A lone tryptophan marks a largely helical site on the target, a histidine-containing phosphotransfer protein from Cucurbitaceae.

Target: MSASTSSSAPAPAPASGSSTASDHPQRHMIRKFIQALREQGFLDDNFNNQMNLHENRNSLATFCGDAEPKLDRVEKLLARETVEFDTVMNLMESLKTNAAGVGGKRLSTACAEMQDLCTDNNAEPLQEAYRKVTWEYYVLRDCFHHILQAERAIQMSSEE

Starting minibinder, 91 residues: GKEELIKGFEELRKKAKEKIKDESDKQEIVELADLIIDKLKSGKLNIDLFRVYLSMLIDLVENYADDPDFKDFYEFLQNSRKGLDDKNYLN

A model of the two together, with the target as the first chain:
Amino acid sequence: MSASTSSSAPAPAPASGSSTASDHPQRHMIRKFIQALREQGFLDDNFNNQMNLHENRNSLATFCGDAEPKLDRVEKLLARETVEFDTVMNLMESLKTNAAGVGGKRLSTACAEMQDLCTDNNAEPLQEAYRKVTWEYYVLRDCFHHILQAERAIQMSSEE
Amino acid sequence: GKEELIKGFEELRKKAKEKIKDESDKQEIVELADLIIDKLKSGKLNIDLFRVYLSMLIDLVENYADDPDFKDFYEFLQNSRKGLDDKNYLN
């Protein structure tokens, strides 16, 4: 059983000879990747890069699992002859809020722009706005997949 | 093209292994190049994330640009990033 005591940084476990995460090559690259994402506006300060792997896995997986059905539903709503603007706007509000919660500023902004079109009853630009929302979602999902994959590789290396 | 990009990253990886003495810089360049090569070959490289990976490589390689080989790679990386302004670049 490994025990860790944590306040601002986890204490190394007593048998941690192979778990020095700061020396792992992928640790340096993932820090630089997250920094580059922040500098280019893909992630904002709401992204908590101090979360452990378990918290990241749960939070990011829940975000993606909630987002994709909403995007599918919006796609179907926009294919109807009559656009239900309030329903689309509510789905975009939910996605906007969830994106902001995980630090996905570009996606949150794209959702807000689409909401504005719904508020104005502007049906014509909604398809392009939807394409932008889906583009930003898949960019963010790929960012998260990269981060989680790198963290999993570090974890597996320390357990072997 | 995609094949030209892959060849460029393969040569960068090779020269980094041969000439870069700083183990951290070498490992980061090699791992980024490998990541890009794998994603290009699989067709799974998001163009916006490719821009991020290129920016990271440009920053690393710039420190070695007094070597003519790495100056050429620096230019290759900058041209690749500029080429991504055409959204069909990787198609």

Every structure and outcome here is computed, not measured. Each mutant is made from the running best, initially the starting design.

Problem: Binder D48 lies against target F42 and pairs with R106, while binder L60 grazes target K32. After D48W and L60W, does the binder attach better?

Solution: No, it is predicted to attach less well. The mutant cannot be placed reliably; the loss of a salt bridge or the added bulk may be responsible.

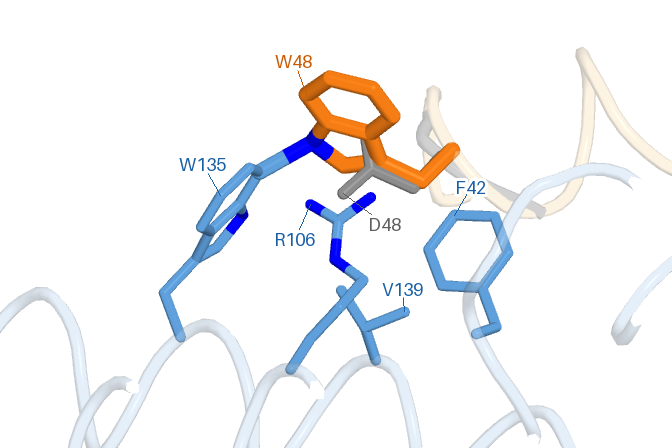
D48W near target F42, R106, W135 and V139, with the old side chain gray, the new orange and the target's residues blue. In every panel, a dashed line is a polar contact in that particular model; the description keeps to bonds found in a majority of the models.

Problem: Binder loop residues R81 and N88 make no lasting target contact. Do R81A and N88S favor or disfavor binding?

Solution: They favor predicted binding, and both enter the running best. Neither new residue engages the target, so contacts do not explain the gain.

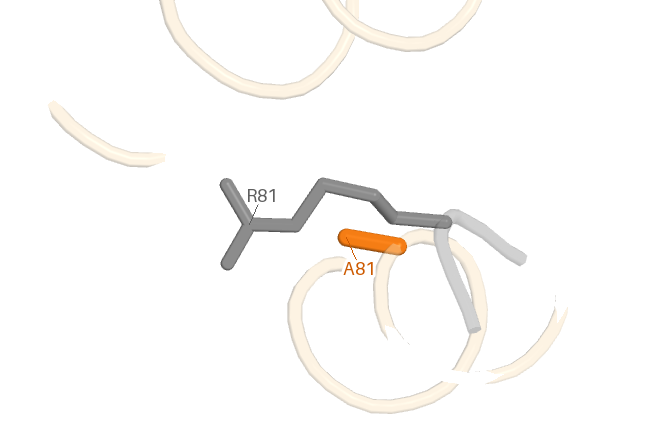
R81A, with no target residue close enough to draw.

Problem: S55, in binder helix 3, hydrogen-bonds to target Q40. Compared with the running best, does S55R improve binding?

Solution: No, predicted binding declines. No dependable arrangement emerges, perhaps because arginine is too long for the space serine occupies.

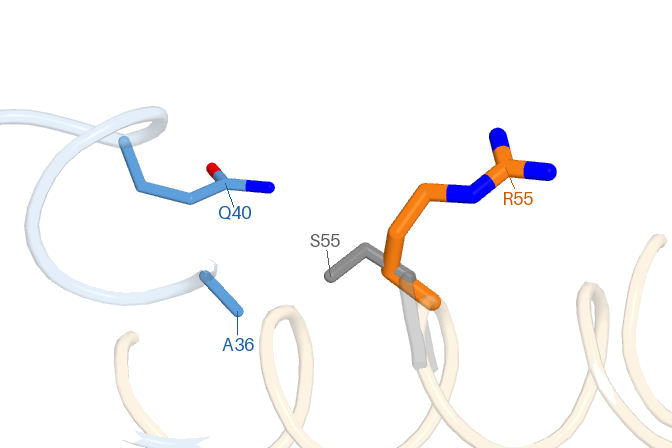
S55R near target A36 and Q40.

Problem: E28, in binder helix 2, touches target M29 and forms a salt bridge with K32. E28R: keep or toss?

Solution: Toss; modelled binding worsens greatly. The binder's placement becomes uncertain, plausibly because attraction to the lysine turns into repulsion.

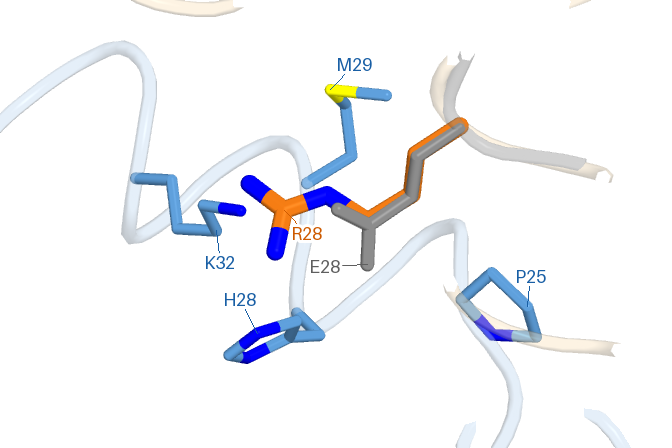
E28R, laid onto the earlier pose, near target P25, H28, M29 and K32.

Problem: S24, in binder helix 2, brushes target P25 and H28. Does S24M improve binding, or is it a liability?

Solution: It improves predicted binding and joins the running best. M24 rests against target H28, which also gains a hydrogen bond from binder E28. The longer, nonpolar side chain probably covers surface that serine cannot.

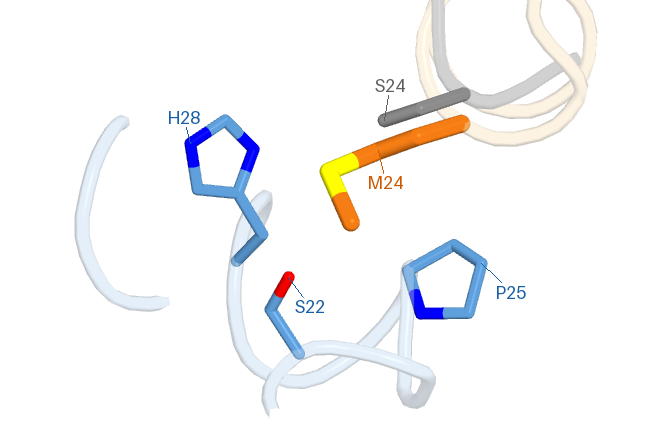
S24M near target S22, P25 and H28.

Problem: Binder E31 grazes target M29, binder V52 nestles among target F33, L37 and F42, and binder S55 bonds to target Q40. After E31S, V52S and S55R, is attachment better?

Solution: No, it is expected to be far weaker, and the mutant finds no clear seat. Serine likely suits the hydrophobic patch poorly, but S55R is already unfavorable alone, so V52S cannot be singled out.

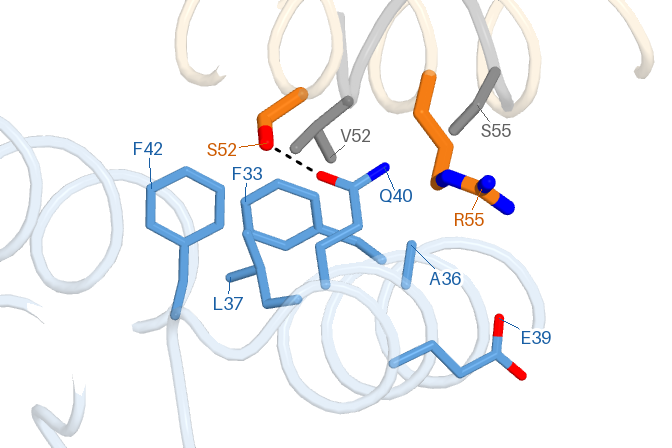
V52S and S55R near target F33, A36, L37, E39, Q40 and F42.

Problem: Binder E28 engages target H28, M29 and K32, and binder L60 skims that same lysine. Do E28Y and L60Y favor or disfavor binding?

Solution: They strongly disfavor computed binding, leaving no trustworthy complex. Tyrosine cannot form glutamate's salt bridge, though crowding by either ring could also matter.

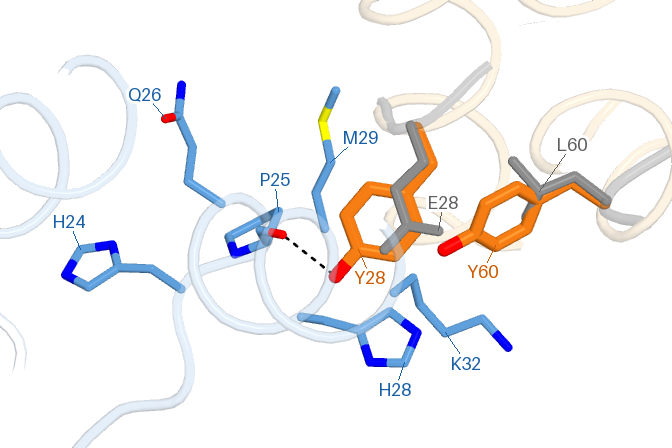
E28Y and L60Y near target P25, H28, M29 and K32.

Problem: In binder helix 2, E31 lightly touches target M29 and L32 sits against it. Does the mutant with E31L and L32R bind better than the running best?

Solution: No, predicted binding declines sharply. Its contacts are unresolved. Putting a charge against methionine may be costly, but neither replacement is tested alone.

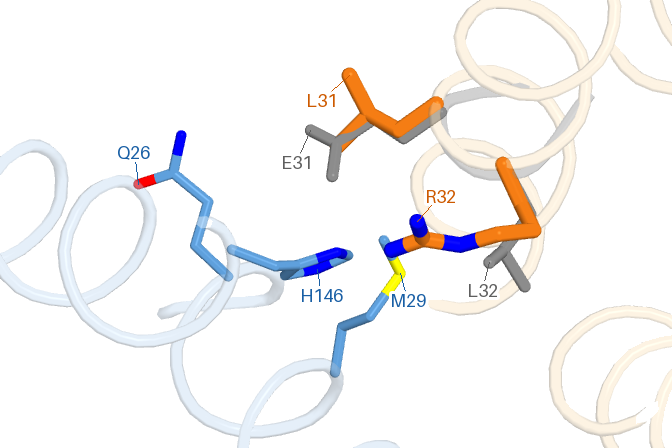
L32R and E31L, laid onto the earlier pose, near target Q26, M29 and H146.

Problem: Binder loop residue N46 leans on the target's tryptophan, W135. N46S: keep or toss?

Solution: Either; predicted binding is about the same. Serine still touches W135, which may suffice in this design. The running best retains N46.

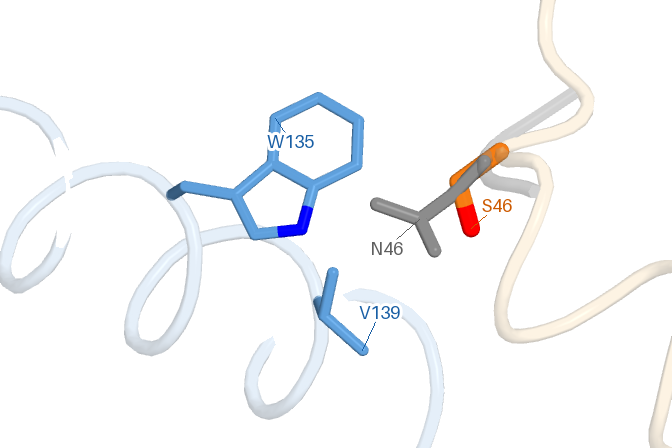
N46S near target W135 and V139.

Problem: Binder E31 grazes target M29, while the binder's L54 (helix 3) and K87 (loop) have no regular target partner. Do E31M, L54K and K87Y improve binding, or are they a liability?

Solution: They greatly improve modelled binding, and all enter the running best. M31 meets target P25, Q26 and M29, Y87 lies against target K132 and W135, and binder K54 stays uninvolved. Binder N46 gains a hydrogen bond to target D142, while binder D48 loses its bridge to target R106. Broader packing may explain the gain, but this mutant alone cannot apportion credit.

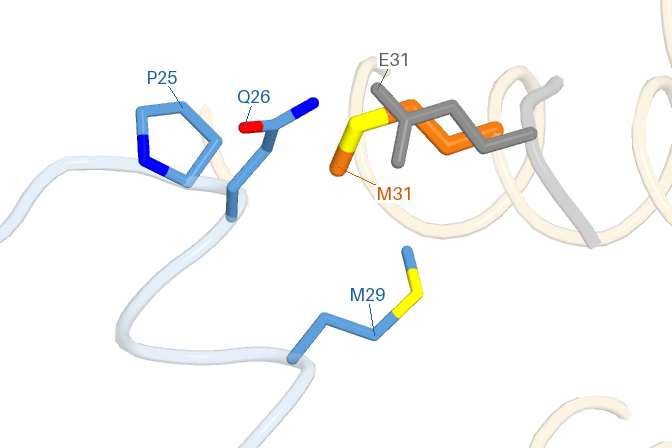
E31M near target P25, Q26 and M29.

Problem: Binder S55 still hydrogen-bonds to target Q40. After S55N, does the binder attach better?

Solution: No, it is predicted to attach about as before, so S55 stays. Asparagine only brushes Q40, suggesting that the bond is dispensable and that arginine's trouble here is size or charge.

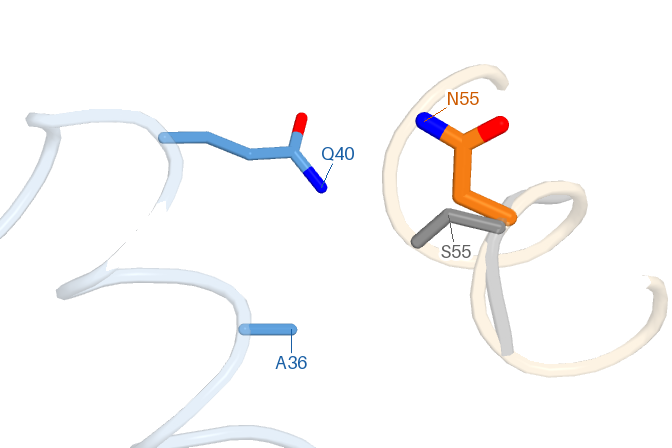
S55N near target A36 and Q40.

Problem: Binder E23, in helix 2, has no stable target contact. Binder N46 meets target W135 and D142, and binder Y87 meets target K132 and W135. Do E23I, N46T and Y87K favor or disfavor binding?

Solution: They heavily disfavor predicted binding. I23 remains unengaged; T46 and K87 still touch W135 but lose D142 and K132 respectively. Binder I47 and D48 also let go of W135, although D48 regains target R106. Looser packing around the tryptophan is a plausible cause.

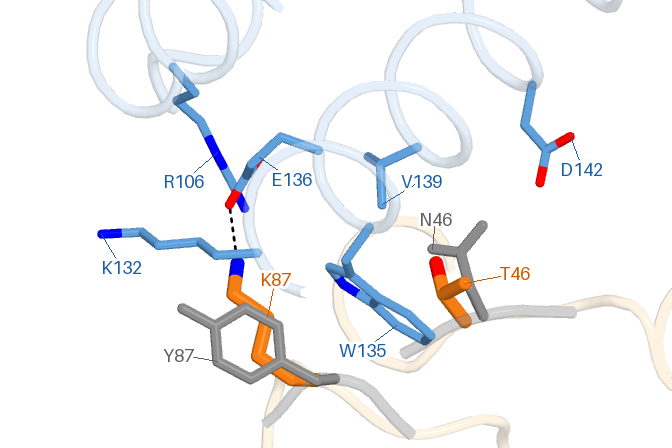
Y87K and N46T near target R106, K132, W135 and D142.

Problem: Binder L32 rests on target M29, binder R51 skims target Q40, and binder Y89 touches target W135. Against the running best, do L32F, R51E and Y89H improve binding?

Solution: No, computed binding falls steeply. F32 now meets target F33 and H146, binder E51 has no lasting partner, and H89 keeps the tryptophan. The binder shifts, gaining a salt bridge from its K39 to target D142 but losing the bond from its E28 to target H28. The larger ring may displace helix 2, though the other replacements could contribute.

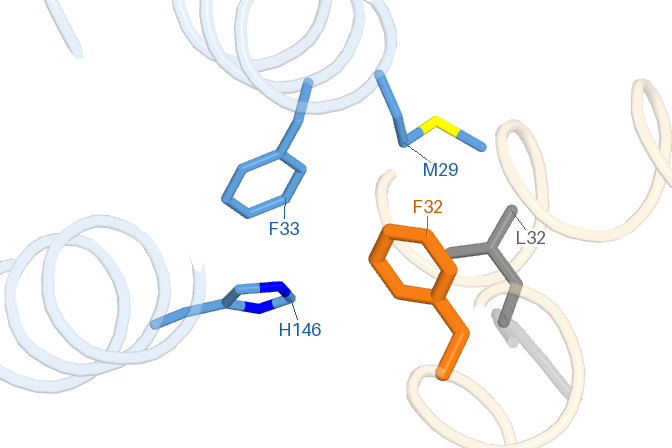
L32F near target M29, F33 and H146.

Problem: Binder N46 touches target W135 and hydrogen-bonds to D142. N46Q: keep or toss?

Solution: Toss; predicted binding worsens. Glutamine reaches target W135 and V139 but misses D142, and binder I47 loses the tryptophan. Its extra length may unsettle the local fit, outweighing new polar contacts with target R106 and E136.

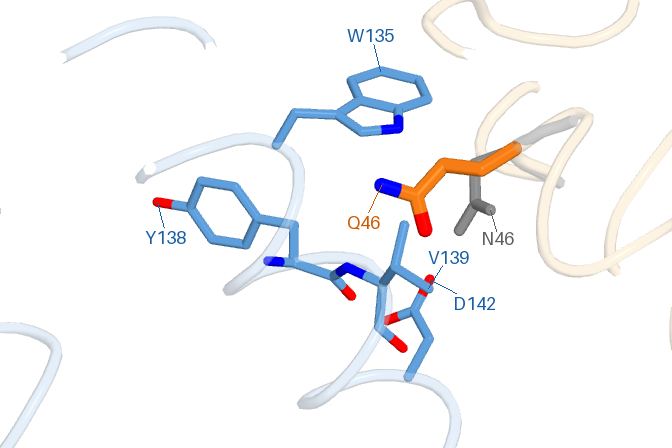
N46Q near target W135, Y138, V139 and D142.

Problem: Binder Y87 lies against target K132 and W135. Does Y87W improve binding, or is it a liability?

Solution: It is a predicted liability. W87 makes no persistent target contact, so the larger ring probably fails to fit where tyrosine does.

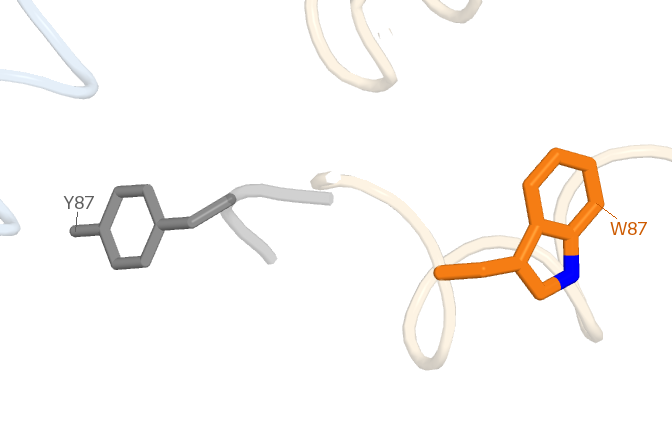
Y87W, with the old binder laid onto the new pose and no target residue close enough to draw.

Problem: Binder M31 covers target P25, Q26 and M29. After M31E, does the binder attach better?

Solution: No, expected attachment is about as before, and M31 stays. Glutamate merely grazes M29, so methionine's extra packing seems to add little. The earlier large gain more likely comes from K87Y, although L54K is never isolated.

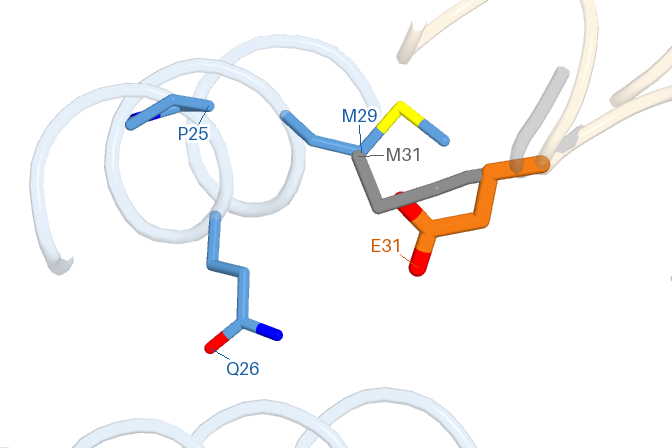
M31E near target P25, Q26 and M29.

The overall best carries S24M, E31M, L54K, R81A, K87Y and N88S. Its interface is confidently modelled, and it is predicted to bind far better than the start.

Final design: GKEELIKGFEELRKKAKEKIKDEMDKQEIVMLADLIIDKLKSGKLNIDLFRVYKSMLIDLVENYADDPDFKDFYEFLQNSAKGLDDYSYLN

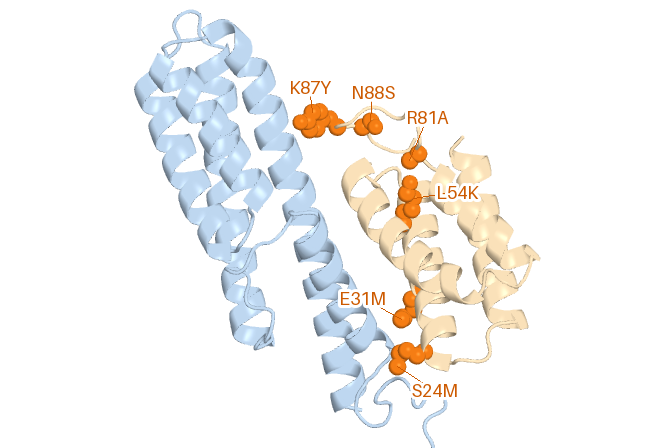
The final complex, with the target pale blue, the binder pale orange and side chains that differ from the start as orange spheres.

On binder helix 2, the predictions favor methionine at 24 against target H28, glutamate at 28 beside target K32, and probably leucine at 32 against target M29. Position 31 accepts methionine or glutamate. On helix 3, the modelled interface rests on hydrophobic L49, V52, Y53 and M56 around target F33, with a small polar residue at 55 facing target Q40. Around target W135, the predictions favor tyrosine at binder position 87 and asparagine at 46, where serine is comparable in an earlier design.

They argue against positive charge at 28, arginine at 55, glutamine at 46 and tryptophan at 87. Combined replacements also caution, less firmly, against a polar residue at 52, charge or bulk at 32, and large rings at 48 and 60.